Researcher: The site on this YCII-related domain-containing protein from Alphaproteobacteria mixes oily side chains with charged ones, across helices, a strand and a loop. How does a 70-residue minibinder satisfy both kinds of chemistry?

The target is MTRWAVVFEDTPGMLVHRRKFGGEHIAYLEKNSDKILVGGGLRPVPDAPFVGGLWIVEAETYDEVVQLVLEDPYFCPDHRRFKIFFWGKAIDKEVTI

The starting binder is EFIYKSKYFTIFLQNISADGKHFLIVPKPKSKSKKSIIKAKIVKKFLKIIFKLLFKNYRIIVYYQKYKKQ

Modelled complex:
């Protein structure tokens, strides 16, 4: 089973989309929590608006990761782009986030 | 990264991989009108054919996005 990082980069217009679809997005993350192991928003400083997001994903294929992004209610090509990386946990220590 | 706009549809293009070899292309109708939907779907089919023939060393994903009012 392969692990992936998905890095989202947003324009300011994404903030409107986030407000509109926030509830559906959280439900989507909960529904897919067996694959989207960790998901969260990115801010440049603690009190700033979100500028993106980060997922750690466990999925067999690149195409599965793409489908997870495309089916997310936050998917918004007008205001959000993404990149997919292979990801490896550097140490074996268990974490709860 | 690229946006093409016509009267009836928009096409978004983005590179989704760090190695530069994977692209996502999103044709989207500009409105709920039948003309916009039909033309966006025609463009989707055309893009699938053209990129399959011309860009076989790249991974191209064509995803039709339904109209959403912002």
């Amino acid at each position: 089973m392969t692990r992936w990082a998905v890095v989202f980069e947003d324009t300011p217009g994404m903030l409107v989309h986030r407000r509109k679809f926030g509830g559906e997005h959280i439900a989507y993350l909960e529904k897919n929590s067996d694959k989207i192991l960790v998901g969260g928003g990115l801010r440049p400083v603690p009190d700033a608006p979100f500028v993106g997001g980060l997922w750690i994903v466990e999925a067999e294929t690149y195409d599965e990761v793409v489908q997870l992004v495309l089916e997310d209610p936050y998917f918004c090509p007008d205001h959000r782009r993404f990149k997919i990386f292979f990801w490896g946990k550097a140490i074996d220590k268990e974490v709860t986030i | 990264e690229f946006i093409y706009k016509s009267k009836y549809f928009t096409i978004f293009l983005q590179n989704i991989s760090a190695d530069g070899k994977h692209f996502l292309i999103v044709p989207k109708p500009k409105s709920k009108s039948k003309k916009s939907i039909i033309k966006a779907k025609i463009v989707k089919k055309f893009l699938k054919i053209i990129f399959k023939l011309l860009f076989k060393n790249y991974r191209i994903i064509v995803y039709y996005q339904k109209y959403k009012k912002q």

Modeller: Every structure and outcome here is a computed prediction, with no laboratory measurement behind it. Each variant changes the binder and is compared with the baseline, the best design so far.

Researcher: Do isoleucine 16 to valine, arginine 59 to methionine and lysine 68 to asparagine impair binding?

Modeller: Yes, predicted binding is badly impaired. In the baseline, Ile16 rests on the target's Phe82 and hydrogen-bonds through its backbone to Tyr62 and Ile84, while Arg59 pairs with the target's Asp63. Lost packing and charge may both matter, but the variant has no reliable docked position to inspect.

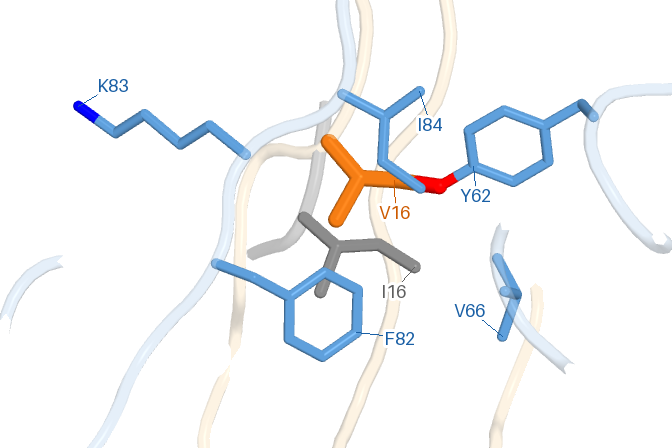
Isoleucine 16 to valine near target Tyr62, Phe82 and Ile84, with the old side chain gray, the new orange and target residues blue. Dashes in these pictures mark polar contacts in a single prediction; a bond that most other predictions lack is treated as absent in the text.

Researcher: With proline 27 to valine and isoleucine 60 to threonine, is the binder stronger or weaker?

Modeller: Stronger, by prediction, and this becomes the baseline. Neither position steadily touches the target, before or after. The binder's Val26 shifts from target Pro77 to Phe75, and its Asn15 loses a side-chain hydrogen bond to target Lys83. The strands may settle differently, but the contacts leave the gain unexplained.

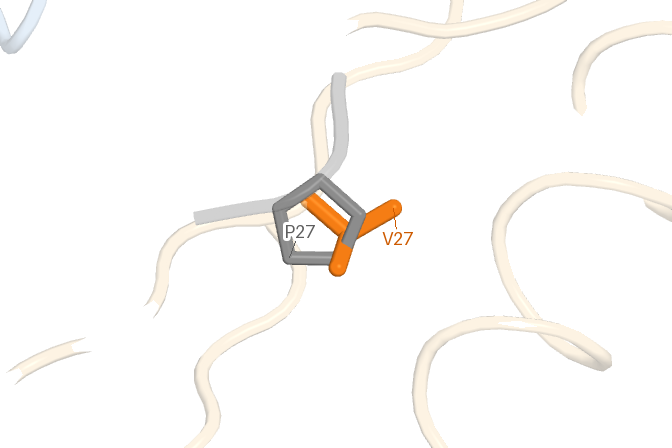
Proline 27 to valine, with no target residue near enough to draw.

Researcher: Do glutamine 14 to asparagine, leucine 24 to methionine and lysine 69 to arginine make a weaker or stronger partner?

Modeller: Much weaker, the predictions suggest. The shorter Asn14 loses glutamine's hydrogen bond to the backbone of target Phe82. Met24 keeps the target's Phe75 and Phe82 but lets go of Leu70, and Arg69 drops a backbone bond to target Lys20. The blame cannot be divided.

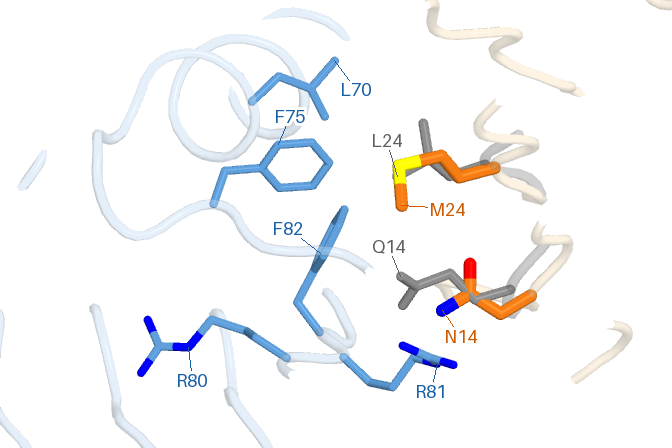
Leucine 24 to methionine and glutamine 14 to asparagine, with target Leu70, Phe75, Arg81 and Phe82.

Researcher: What happens with glutamate 1 to alanine and isoleucine 16 to glutamate?

Modeller: Predicted binding deteriorates sharply. Ala1 cannot keep the salt bridge to target Arg81. Glu16 lies against the target's Lys83, abandoning isoleucine's packing on Tyr62 and Phe82 and its backbone bonds. A carboxylate plausibly fits poorly between those aromatic rings.

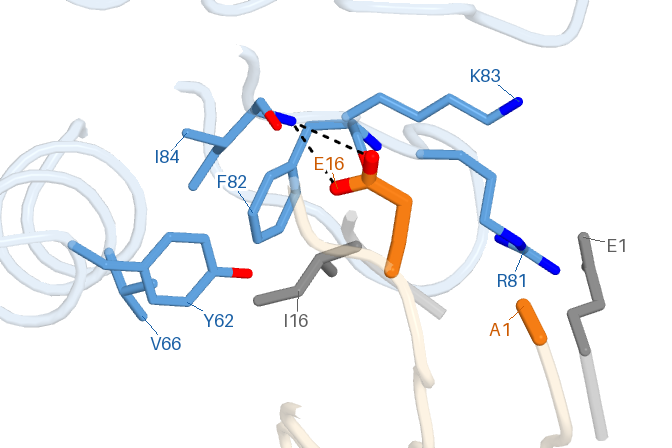
Isoleucine 16 to glutamate and glutamate 1 to alanine, with target Tyr62, Arg81, Phe82 and Lys83.

Researcher: Does leucine 24 to arginine make the association less stable?

Modeller: Yes, far less stable in the prediction, with no dependable binding arrangement. Leu24, on the binder's third strand, sits against the target's Leu70, Phe75 and Phe82. This change comes alone, so the effect belongs to it, probably because burying a charge in that oily patch is costly.

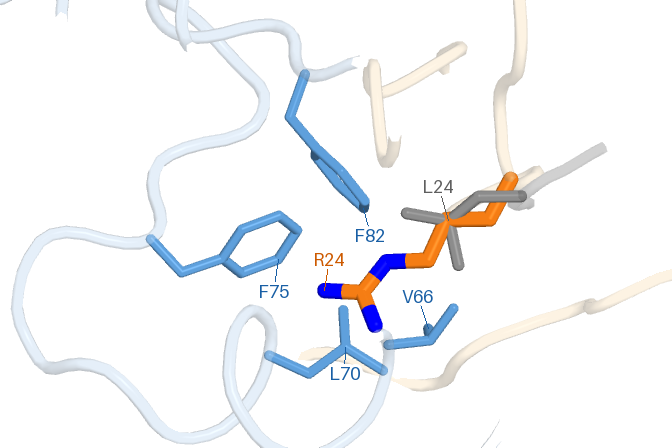
Leucine 24 to arginine, laid onto the baseline's pose beside target Leu70, Phe75 and Phe82.

Researcher: What happens to binding with asparagine 15 to threonine and lysine 69 to arginine?

Modeller: It is expected to stay put, so the baseline stands. Thr15 keeps the backbone bond to target Lys83 and adds one through its side chain, while Arg69 only grazes target Lys20. Arg69 thus seems tolerable, which casts suspicion on the earlier Asn14 and Met24.

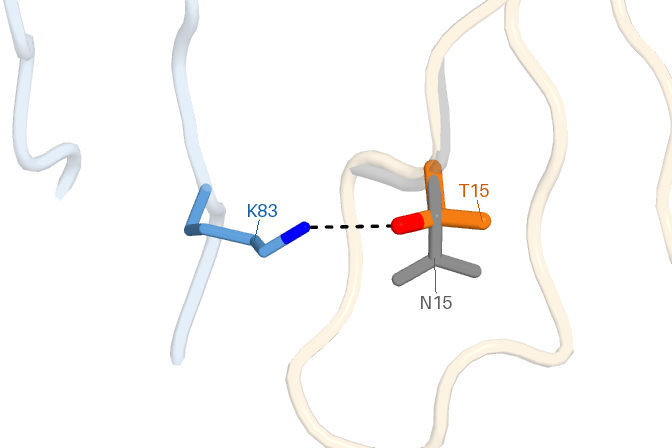
Asparagine 15 to threonine beside target Lys83.

Researcher: Do isoleucine 3 to methionine and leucine 24 to phenylalanine impair binding?

Modeller: Yes, the modelled loss is large. Position 3 makes no lasting contact either way. Phe24 keeps leucine's partners and also reaches target Val66, while the binder's Val26 slips from target Phe75 to Pro77. The contacts do not explain so large a drop, though the ring may be too bulky.

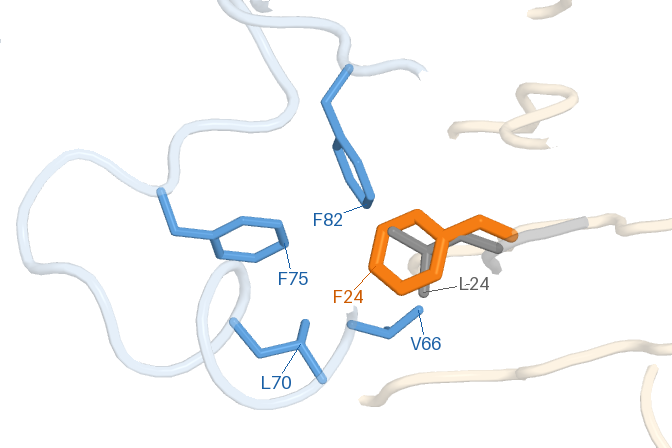
Leucine 24 to phenylalanine among target Val66, Leu70, Phe75 and Phe82.

Researcher: Is the variant with histidine 22 to phenylalanine and glutamine 70 to asparagine stronger or weaker?

Modeller: Neither; it is predicted to bind equivalently and is not kept. Phe22 retains target Tyr62 and adds Val66. Asn70 gives up hydrogen bonds to the target's Lys20 and Asp78, and the binder's Ile16 loses target Tyr62. Gains and losses may cancel, or each may matter little.

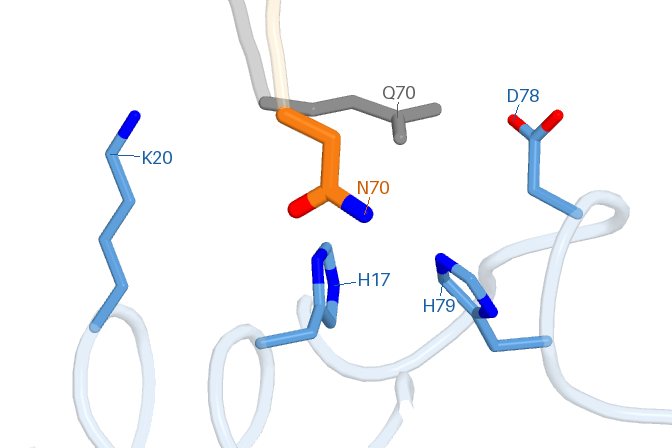
Glutamine 70 to asparagine near target His17, Lys20, Asp78 and His79.

Researcher: Do phenylalanine 12 to alanine, isoleucine 16 to tyrosine and leucine 24 to methionine give a weaker or stronger partner?

Modeller: A far weaker one, as computed, with no trustworthy placement on the target. Alanine removes the ring that covers target Pro77 and Asp78, and the other changes reshape both aliphatic side chains touching target Phe82. Any of them could be responsible.

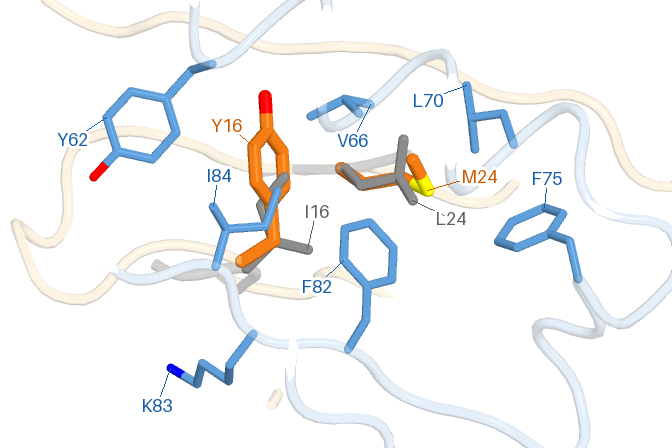
Isoleucine 16 to tyrosine and leucine 24 to methionine, with target Tyr62, Leu70, Phe75 and Phe82.

Researcher: What happens when the binder carries serine 17 to leucine, lysine 28 to glutamate and arginine 59 to phenylalanine?

Modeller: Predicted binding deteriorates greatly. Leu17 gains packing on the target's Tyr62 and Ile84, but Phe59 loses the salt bridge to target Asp63, and Glu28 puts a negative charge beside target Asp78, lysine's former partner. The electrostatic cost seems to outweigh the added packing.

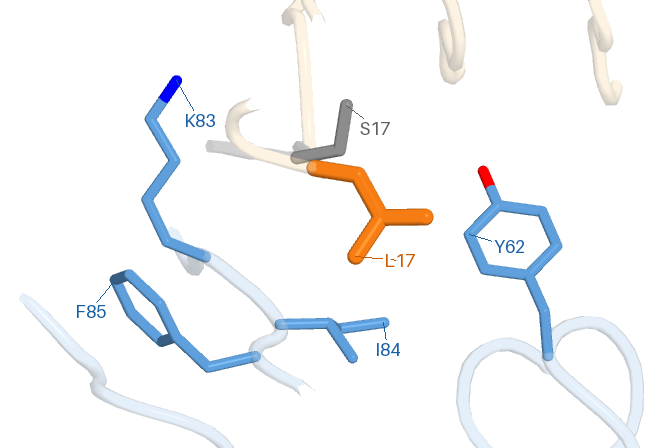
Serine 17 to leucine near target Tyr62, Lys83, Ile84 and Phe85.

Researcher: Do valine 26 to threonine, asparagine 57 to lysine and isoleucine 61 to tyrosine destabilize the association?

Modeller: No, it is predicted to become more stable, and all three enter the baseline. Where Ile61 touches only target Val66, tyrosine also lies against Tyr62 and Asp63 and hydrogen-bonds to the aspartate. Position 26 moves from target Phe75 to Pro77, and 57 stays clear. A ring with a polar tip plausibly suits this partly charged helix, though its effect is not isolated.

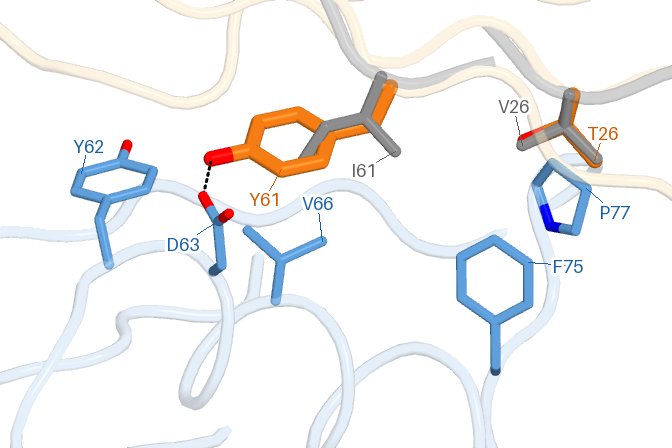
Isoleucine 61 to tyrosine and valine 26 to threonine, with target Tyr62, Asp63, Val66, Phe75 and Pro77.

Researcher: What happens to binding with asparagine 15 to arginine, serine 17 to aspartate and tyrosine 61 to isoleucine?

Modeller: It goes down in the prediction. Ile61 retreats to target Val66 alone, Arg15 brings positive charge near target Lys83, and Asp17 merely brushes target Tyr62, where serine packs. That fits a useful role for Tyr61, but repulsion could also contribute.

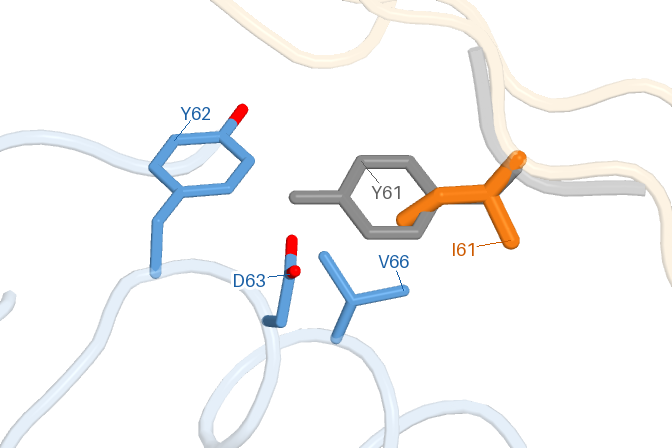
Tyrosine 61 to isoleucine beside target Tyr62, Asp63 and Val66.

Researcher: Do leucine 24 to phenylalanine and arginine 59 to glutamine impair binding?

Modeller: Yes, severely, according to the prediction. Phe24 touches the same residues as leucine, but the binder's Phe12 comes away from target Pro77 and Asp78. Neutral Gln59 cannot form the salt bridge to target Asp63. Both crowding and lost charge are plausible causes.

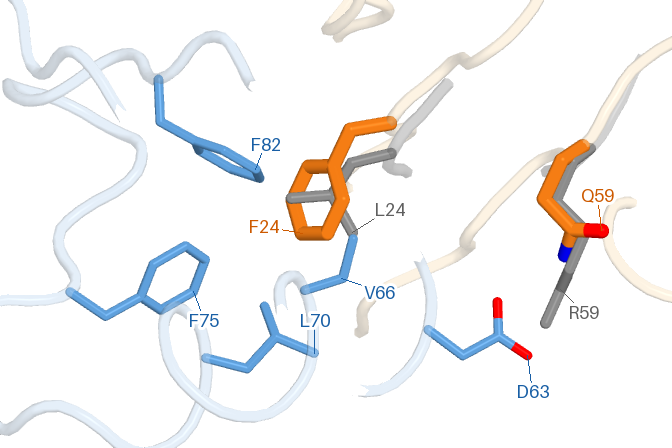
Leucine 24 to phenylalanine and arginine 59 to glutamine, with target Asp63, Leu70, Phe75 and Phe82.

Researcher: Does glutamine 65 to phenylalanine give a stronger or weaker binder?

Modeller: A stronger one, by prediction, and it is carried forward. Both residues, on the binder's fourth strand, pack against target Phe75 and Pro77. Phenylalanine forfeits a hydrogen bond to that loop's backbone, but its ring probably matches the nonpolar surface better. The binder's Lys68 also settles against target Phe21 and Pro73.

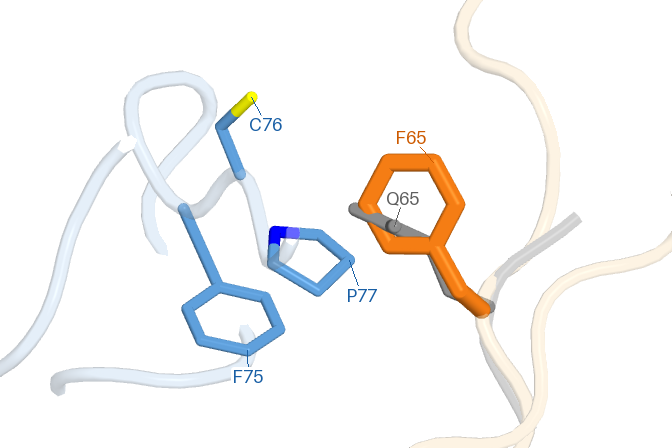
Glutamine 65 to phenylalanine against target Phe75, Cys76 and Pro77.

Researcher: With histidine 22 to tyrosine, tyrosine 63 to threonine and lysine 68 to isoleucine, is it a weaker or stronger partner?

Modeller: Stronger, as modelled, and this is the new baseline. Tyr22 stays on target Tyr62, and Ile68 offers a wholly nonpolar side chain to target Phe21. Thr63 still touches target Leu70 but loses Phe75 and a hydrogen bond. The binder's Phe65 now reaches target Cys76, perhaps using the freed space. The credit belongs to the group.

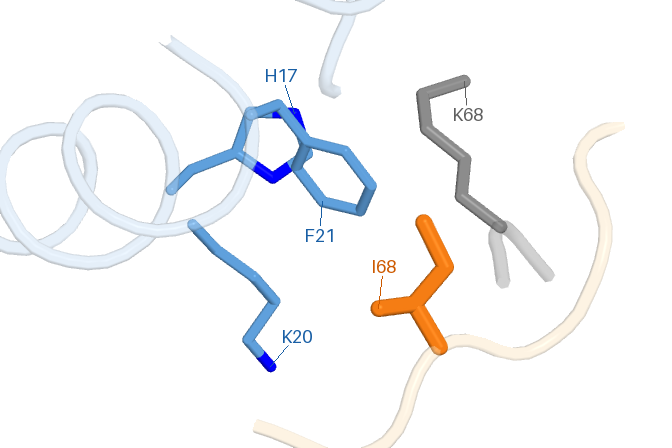
Lysine 68 to isoleucine near target His17, Lys20 and Phe21, with the old binder laid onto the new pose.

Researcher: What happens with isoleucine 3 to valine, serine 6 to alanine and asparagine 15 to alanine?

Modeller: Predicted binding deteriorates. Positions 3 and 6 have little or no target contact, and Ala15 keeps the backbone bond to target Lys83. The binder's Lys69 loses its bond to target Lys20, but that happens elsewhere without penalty, so the cause is unclear.

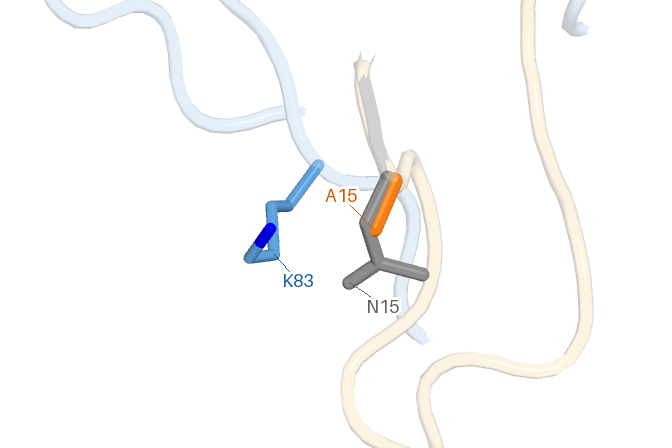
Asparagine 15 to alanine beside target Lys83.

Researcher: Does glutamate 1 to aspartate make the association less stable?

Modeller: No, computed stability is about the same, and the baseline keeps glutamate. Both acids pack against target Arg81 and form a salt bridge with it, so length seems unimportant at this chain end.

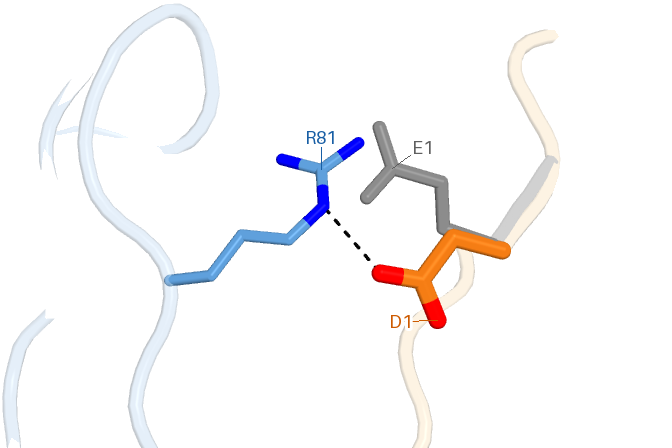
Glutamate 1 to aspartate beside target Arg81.

Researcher: What happens to binding with phenylalanine 12 to aspartate, lysine 28 to asparagine and isoleucine 68 to tryptophan?

Modeller: It is predicted to fall steeply. Asp12 gains a salt bridge to target Arg81 but stops covering Pro77 and Asp78. Asn28 loses the pairing with target Asp78, and Trp68 leaves target Phe21. The new bridge apparently cannot repay those losses.

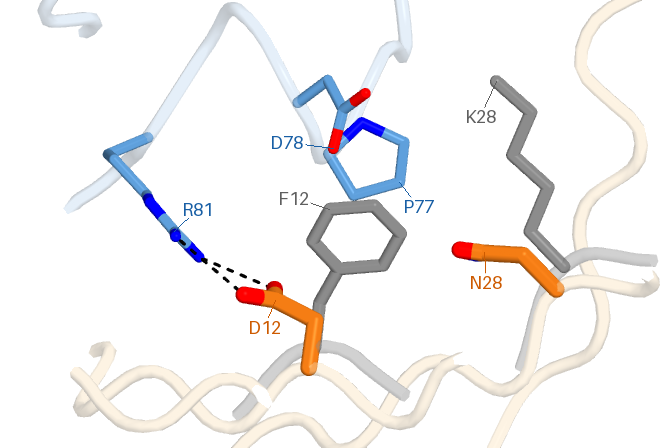
Phenylalanine 12 to aspartate and lysine 28 to asparagine, with target Pro77, Asp78 and Arg81.

Researcher: Which design comes out best overall?

Modeller: The one that adds Tyr22, Thr26, Val27, Lys57, Thr60, Tyr61, Thr63, Phe65 and Ile68 to the start. Its interface is confidently modelled, and its predicted binding is far better than the starting binder's.

Its sequence is EFIYKSKYFTIFLQNISADGKYFLITVKPKSKSKKSIIKAKIVKKFLKIIFKLLFKKYRTYVTYFKYIKQ

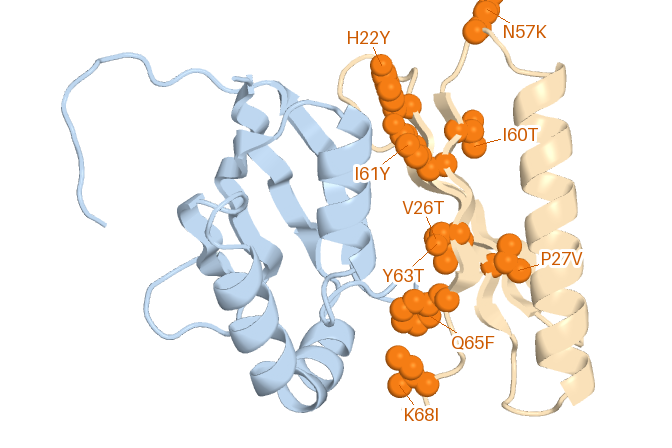
The whole final complex, with the target pale blue, the binder pale orange and side chains that differ from the start as orange spheres.

Researcher: So what does this target want from a binder?

Modeller: The predictions favor a nonpolar center of the right shape. Binder Leu24 fits the target's Leu70, Phe75 and Phe82, while Ile16 packs on Phe82 and pairs its backbone with Ile84. Binder Gln14 reaches the backbone of that same strand. Aromatic rings suit the surroundings: Phe12 and Phe65 on the target loop around Pro77, and Tyr22 and Tyr61 on the helix bearing Tyr62.

At the rim they favor opposite charges: binder Arg59 for target Asp63, Lys28 for Asp78, and either acid at position 1 for Arg81. They disfavor charge or extra bulk at 16 and 24, loss of the ring at 12, and like charges beside target Asp78 or Lys83. The clearest evidence is for Phe65 and against Arg24, since each is tested alone; most other preferences are inferred from grouped changes.